A helical minibinder against a PadR-like regulator

The binder covered a mostly helical surface of a bacterial PadR-like family transcriptional regulator, where exposed tyrosines, glycines and a proline lay among charged side chains. The 73-residue minibinder met this surface with its second and third helices. All structures and binding effects described here were computed, and none was measured.

Target sequence: MRTVDFHILLSLLDHQRHGYGIIKEVEAMTSGDVRMGPGTLYGSIKRLINLGLIIESKKRPSAKDDDERRRCYYRVTAAGIKATRAECERLQSLLEIARVKKGPEFTSMVGVG

Starting binder sequence: SIIEELFKGMSIKQLEEILKEFNGIAAKLHYEAMDLLEEEDYKEYRKVAKKWYKLMNVIHLATKEHKRKKAQQ

The two are predicted to dock like this:
Amino acid sequence: MRTVDFHILLSLLDHQRHGYGIIKEVEAMTSGDVRMGPGTLYGSIKRLINLGLIIESKKRPSAKDDDERRRCYYRVTAAGIKATRAECERLQSLLEIARVKKGPEFTSMVGVG
Amino acid sequence: SIIEELFKGMSIKQLEEILKEFNGIAAKLHYEAMDLLEEEDYKEYRKVAKKWYKLMNVIHLATKEHKRKKAQQ
């Protein structure tokens, strides 16, 4: 899975978000390491919709909230949740390979920060 | 930078108010940029995206200072 697509799917696991909200959530959950522009988000959103992993939501959380151009909300589909879980499992398997080769403390030292 | 020094002189509340306003403007620019991509108007897209990136840099500097002040609280 493309890293940008995975970050977008993760950002949508808890609730739907509009496009700028996705950018802000991905930045927050990665401590500023992943900062997407509008072009990157646009390309990824189109790809994820085409794959059936997310959909546009026409329901608005607040009907009169500052909403003219930002009303396009996205939510993850059942297929998107399944794909996200599979990617998490793939990454967990890679972490386990690293632990086997270098010892269990290898990822603990990297992850403790 | 002059912008970083400006934010250093602001309170936590002032930074939160500025961030709320600037994030509102950035969201509007973001949607405008995405609409222009959908319309395949790449010339206007580049103009709007340039404004968006400039504003995002300012937002990041204000966010950095806000985090620094909150950590001292």

Each candidate changed binder residues and was compared with the working design, the best one up to that point.

The first candidate was A27F/Y53H. Binder A27 had rested against target Y20, and Y53 against target G37. The result was a large predicted loss. F27 reached target H18 and R71 as well as Y20, H53 only grazed G37 and P38, and the binder shifted, parting its M34 from target L41 and its W52 from Y20. The rigid phenyl ring may have gained its contacts by displacing the binder.

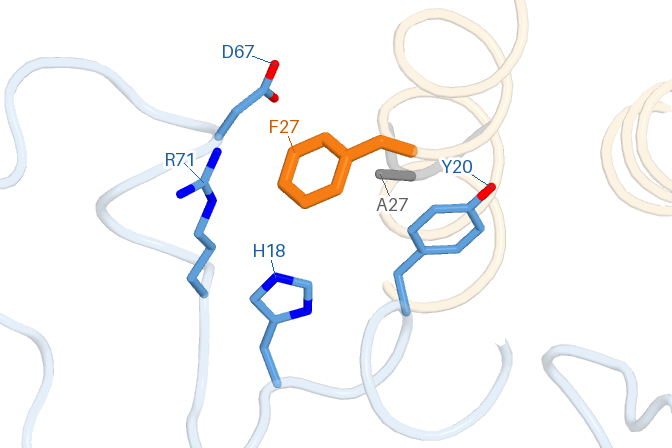
A27F beside target H18, Y20, D67 and R71, with the old side chain gray, the new one orange and target residues blue. These views use one predicted model apiece and draw its polar contacts as dashes; only those that persist from model to model count as bonds in the text.

A26L/L37V altered the second helix, where A26 had touched target Y20 and L37 target Y42. Predicted binding was greatly reduced, and no reliable placement emerged. Leucine may have crowded Y20, or the shorter valine, a poorer helix former, may have fallen short of Y42.

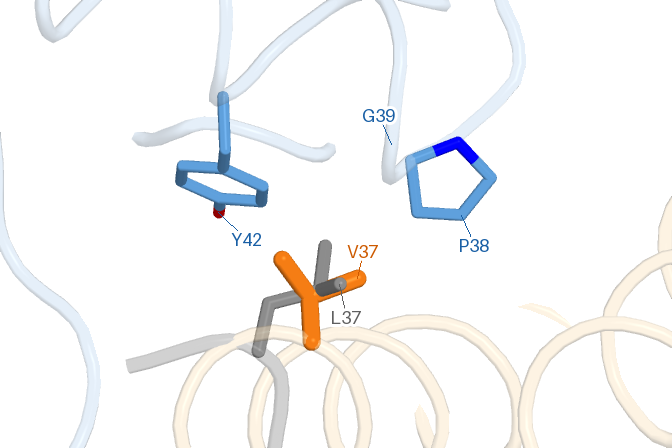
L37V with target P38, G39 and Y42.

In N23G/I59W, the outgoing asparagine had hydrogen-bonded to target Y20 and K24, while the isoleucine had only brushed them. The pair was predicted to diminish binding sharply and left the binding mode uncertain. Glycine could have loosened the helix, and tryptophan could have been too large for the edge of the site.

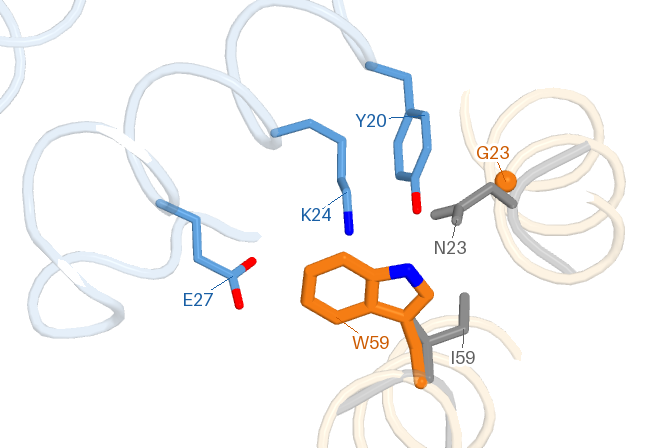
N23G/I59W laid onto the earlier design's pose, with target Y20, K24 and E27.

A26G/Y31R replaced the alanine against target Y20 and a tyrosine that lay on target H18 and hydrogen-bonded to it. A large predicted loss followed, with no dependable model of the complex. Glycine removed a methyl contact, and arginine brought positive charge near the target's own arginines; either might have been costly.

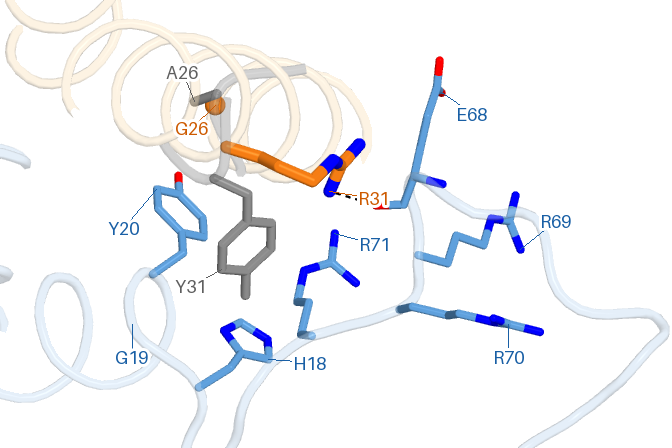
A26G/Y31R with target H18, G19, Y20, E68, R69, R70 and R71.

Both residues in H30N/H60Y began as histidines. H30 had nestled against target G19, Y20 and P38 and hydrogen-bonded to the Y20 backbone, while H60 had hydrogen-bonded to target E27 and R35. The changes were expected to reduce affinity greatly, and the binder found no convincing position. Asparagine probably filled the central space poorly, although the tyrosine could also have contributed.

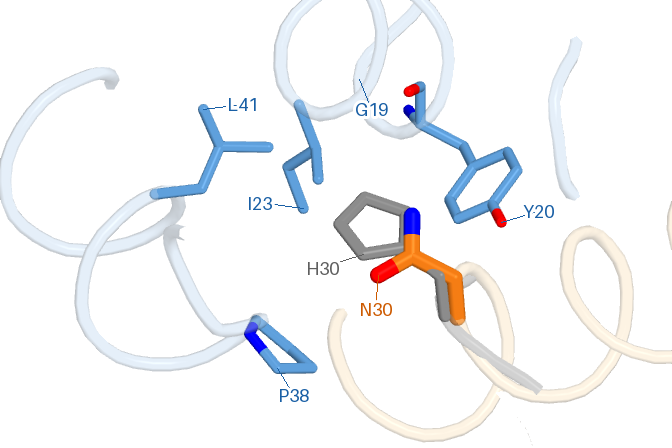
H30N laid onto the earlier design's pose, with target G19, Y20, I23, P38 and L41.

Next came A26Y/I59L, at the alanine touching target Y20 and the isoleucine skimming Y20 and K24. Predicted binding was much reduced, without a trustworthy pose. Since leucine resembles isoleucine, lack of room for a ring at position 26 seemed the likelier cause.

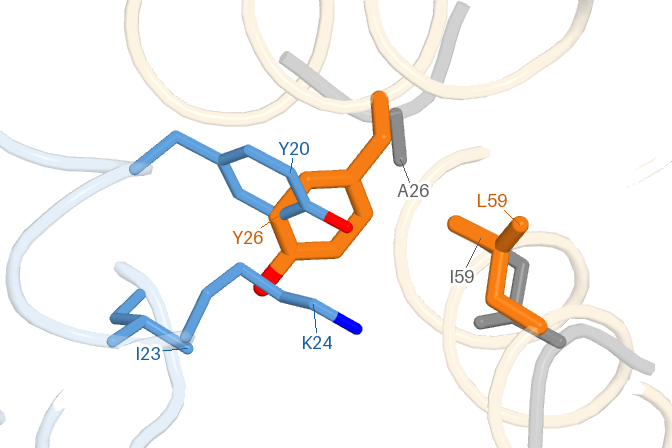
A26Y/I59L laid onto the earlier design's pose, with target Y20, I23 and K24.

H30F/M56E exchanged the histidine against target G19, Y20 and P38 and a methionine that leaned on Y20. This candidate was predicted to boost binding and became the working design. F30 gave up the backbone hydrogen bond but extended the packing to target I23 and L41. E56 hydrogen-bonded to Y20 and formed a salt bridge with target K24, despite the like charge of target E27 nearby. Binder N23 lost its hydrogen bond to K24, and H60 its bond to target E27. A nonpolar ring in the hydrophobic center and an acid at the polar rim both made chemical sense, but their contributions could not be separated.

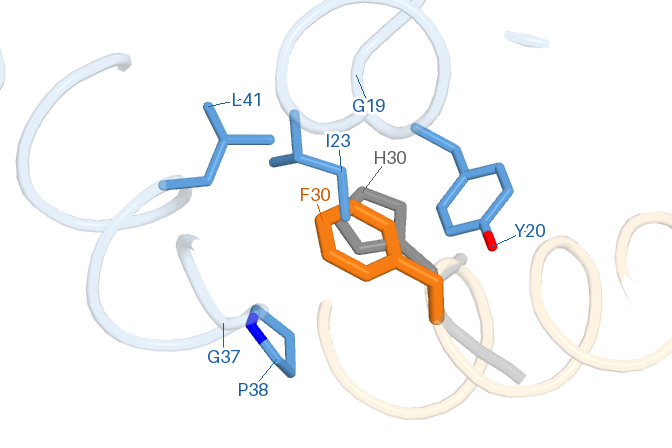
H30F with target G19, Y20, I23, G37, P38 and L41.

A26F/F30V moved the phenylalanine one helical turn, replacing the alanine on target Y20 and the ring that spanned G19, Y20, I23, P38 and L41. It brought a large predicted loss and no well-defined complex. Valine probably left the center underfilled, while phenylalanine may have overfilled position 26.

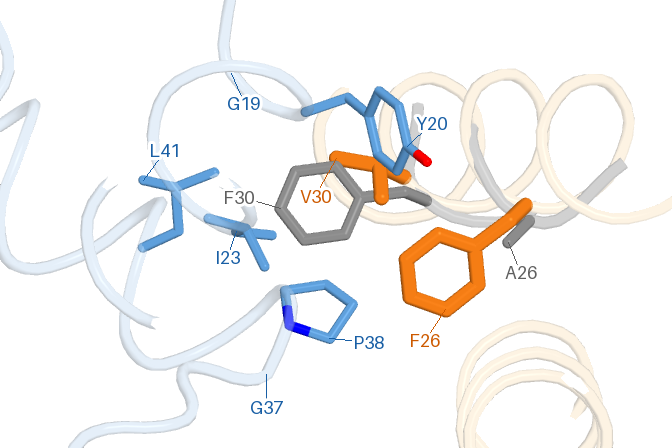
A26F/F30V with target G19, Y20, I23, G37, P38 and L41.

A27E/E56P changed an alanine resting on target Y20 and the glutamate that engaged Y20 and K24. It was expected to reduce affinity severely. Binder E27 still touched Y20, but P56 merely brushed target R35, and binder K28, M34 and Y45 lost contacts with target D67, L41 and P38, respectively. Proline was the likelier culprit, since it removed the carboxylate and tends to distort helices.

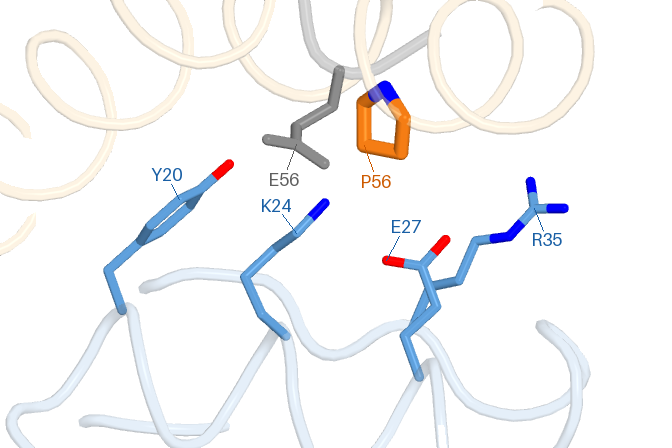
E56P with target Y20, K24, E27 and R35.

With N23G/E56Y, both outgoing residues had hydrogen-bonded to target Y20, and E56 had also paired with K24. Predicted binding fell steeply, and the binder could not be placed with confidence. Tyrosine could not reproduce the salt bridge, and glycine may again have weakened the second helix.

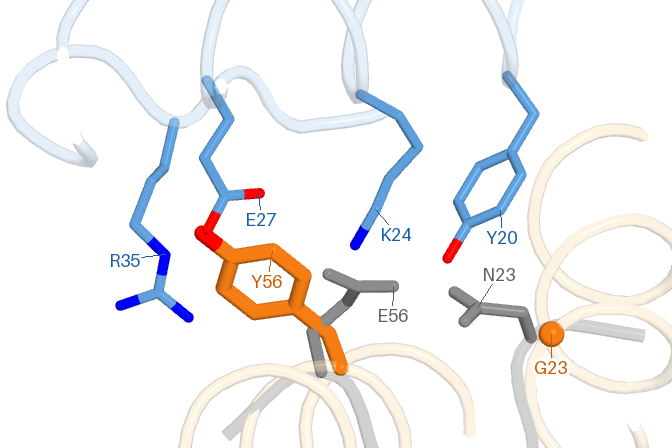
N23G/E56Y laid onto the earlier design's pose, with target Y20, K24, E27 and R35.

K28Y/E56P involved two salt bridges, from binder K28 to target D67 and from binder E56 to target K24. The outcome was a large predicted loss. Y28 made only glancing contact with target D67 and R70, as did P56 with R35. A second loss involving this proline strengthened the case against it, though it was never tested alone.

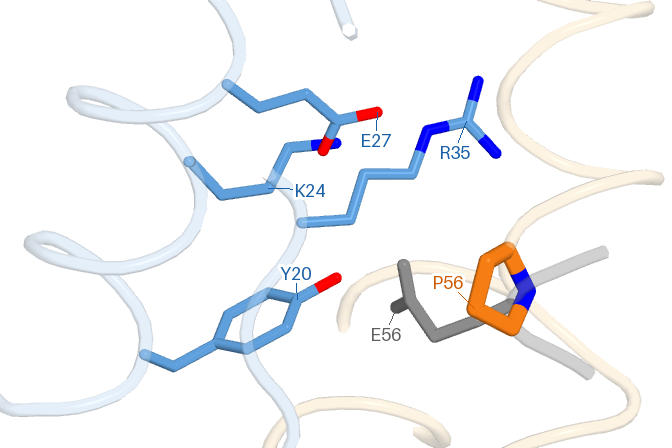
E56P with target Y20, K24, E27 and R35.

N23V/A27M acted on two neighbors of target Y20, the hydrogen-bonding asparagine and the alanine. Predicted binding was essentially unchanged, and the changes were not kept. V23 scarcely reached Y20, whereas M27 lay against target H18, Y20 and R71. Position 27 apparently had room for a flexible chain. The asparagine's hydrogen bond was either dispensable or offset by the new packing.

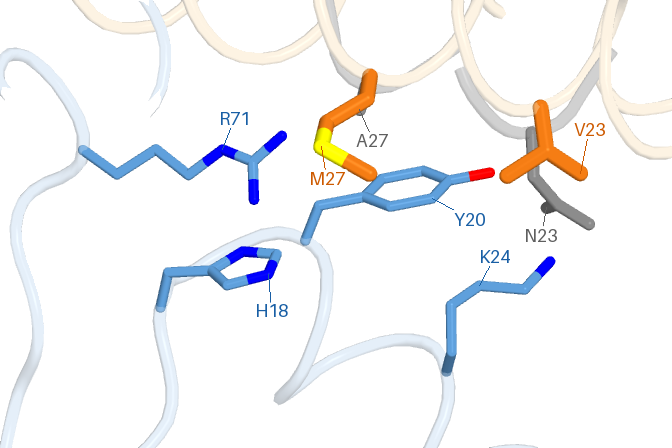
N23V/A27M with target H18, Y20, K24 and R71.

In Y31F/Y53N, Y31 had hydrogen-bonded to target H18 and the backbone of G19 and Y20 while also touching R71; Y53 had only skimmed target G37 and P38. Predicted binding stayed about the same, as did the working design. F31 retained packing against H18, Y20 and R71, N53 made no lasting contact, and the bridge from binder K28 to target D67 disappeared. The ring at 31 seemed to matter more than its hydroxyl.

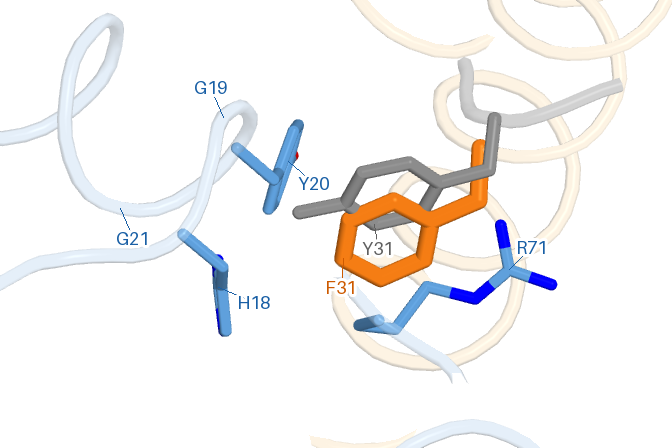
Y31F with target H18, G19, Y20, G21 and R71.

A27E/W52F replaced the alanine on target Y20 and a tryptophan covering target Y20, I23, G37 and P38. The pair was expected to enhance affinity and was carried into the working design. Binder E27 kept the Y20 contact and added a salt bridge to target R71. F52 held all the tryptophan's partners except G37, and binder Y31 no longer packed against target H18. The new charge pair may have helped, as may the smaller ring. The result also suggested that proline had caused the earlier loss with A27E.

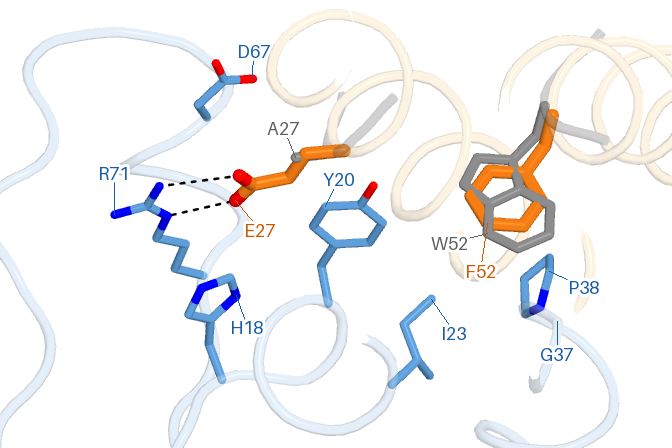
A27E/W52F with target H18, Y20, I23, G37, P38, D67 and R71.

I3L/Y31F combined a first-helix residue that had no regular target contact with the tyrosine hydrogen-bonded to target H18, G19 and Y20. There was no appreciable predicted gain or loss, and neither change was adopted. L3 stayed clear of the target, F31 lay against H18, Y20 and R71, and binder E27 picked up a hydrogen bond to H18, perhaps compensating for the missing hydroxyl.

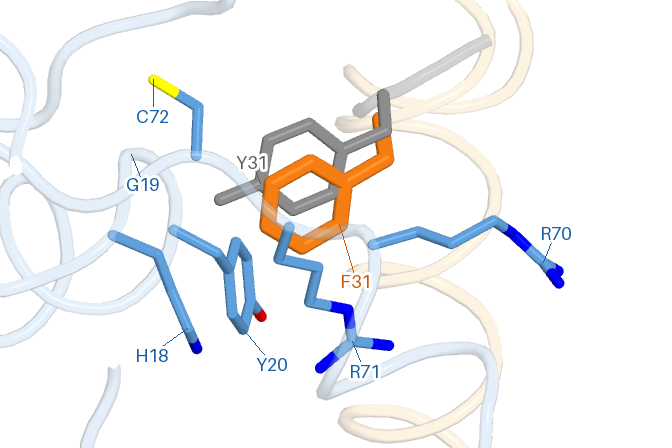
Y31F with target H18, G19, Y20, R70, R71 and C72.

L37V/Y45L altered the leucine on target Y42 and a tyrosine hydrogen-bonded to the backbone of target G39. It was predicted to diminish binding greatly, leaving no credible pose. Both side chains became shorter, so this end of the interface may have lost its hold.

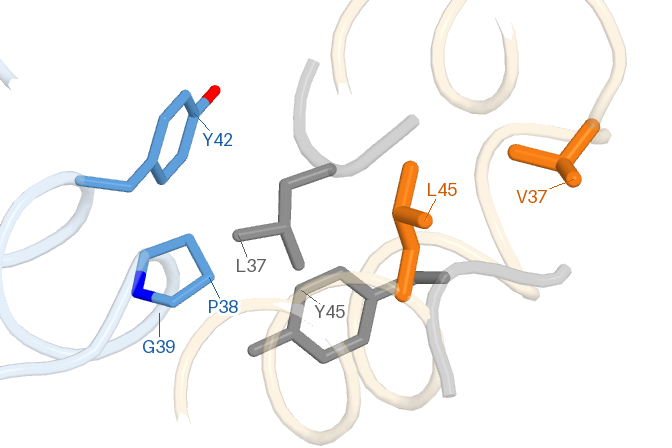
L37V/Y45L laid onto the earlier design's pose, with target P38, G39 and Y42.

The best design overall carried A27E/H30F/W52F/M56E. It had a confidently modelled interface and a large predicted gain over the start.

Final binder sequence: SIIEELFKGMSIKQLEEILKEFNGIAEKLFYEAMDLLEEEDYKEYRKVAKKFYKLENVIHLATKEHKRKKAQQ

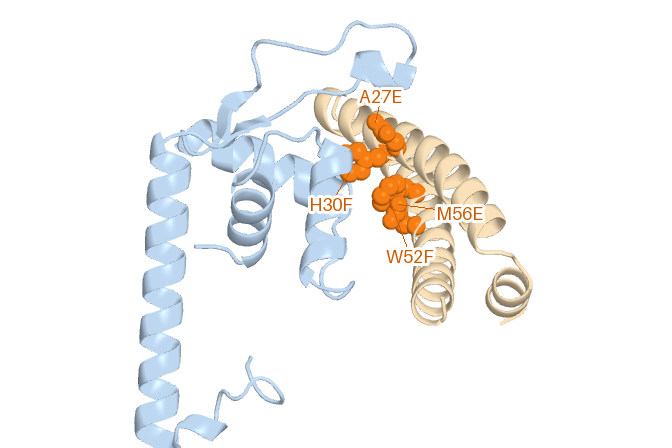
The whole final complex, with the target pale blue, the binder pale orange and side chains that differ from the start as orange spheres.

The predictions favored nonpolar rings at binder positions 30 and 52, packed against target Y20, I23 and P38, and an aromatic residue at 31, with or without a hydroxyl. Around this center they favored complementary charges: glutamate at binder 27 for target R71 and at binder 56 for target K24, alongside the retained pairs of binder D35 with target R70 and binder E38 with target K46. They also supported keeping alanine at 26 beside target Y20, leucine at 37 against target Y42, and tyrosine at 45 for the target G39 backbone.

Candidates with large predicted losses pointed to what to avoid: any tested replacement of A26, glycine at 23, phenylalanine at 27, small side chains at 30, arginine at 31, valine at 37, and proline or tyrosine at 56. Because every change came with a partner, these preferences remained inferences, best supported where they recurred.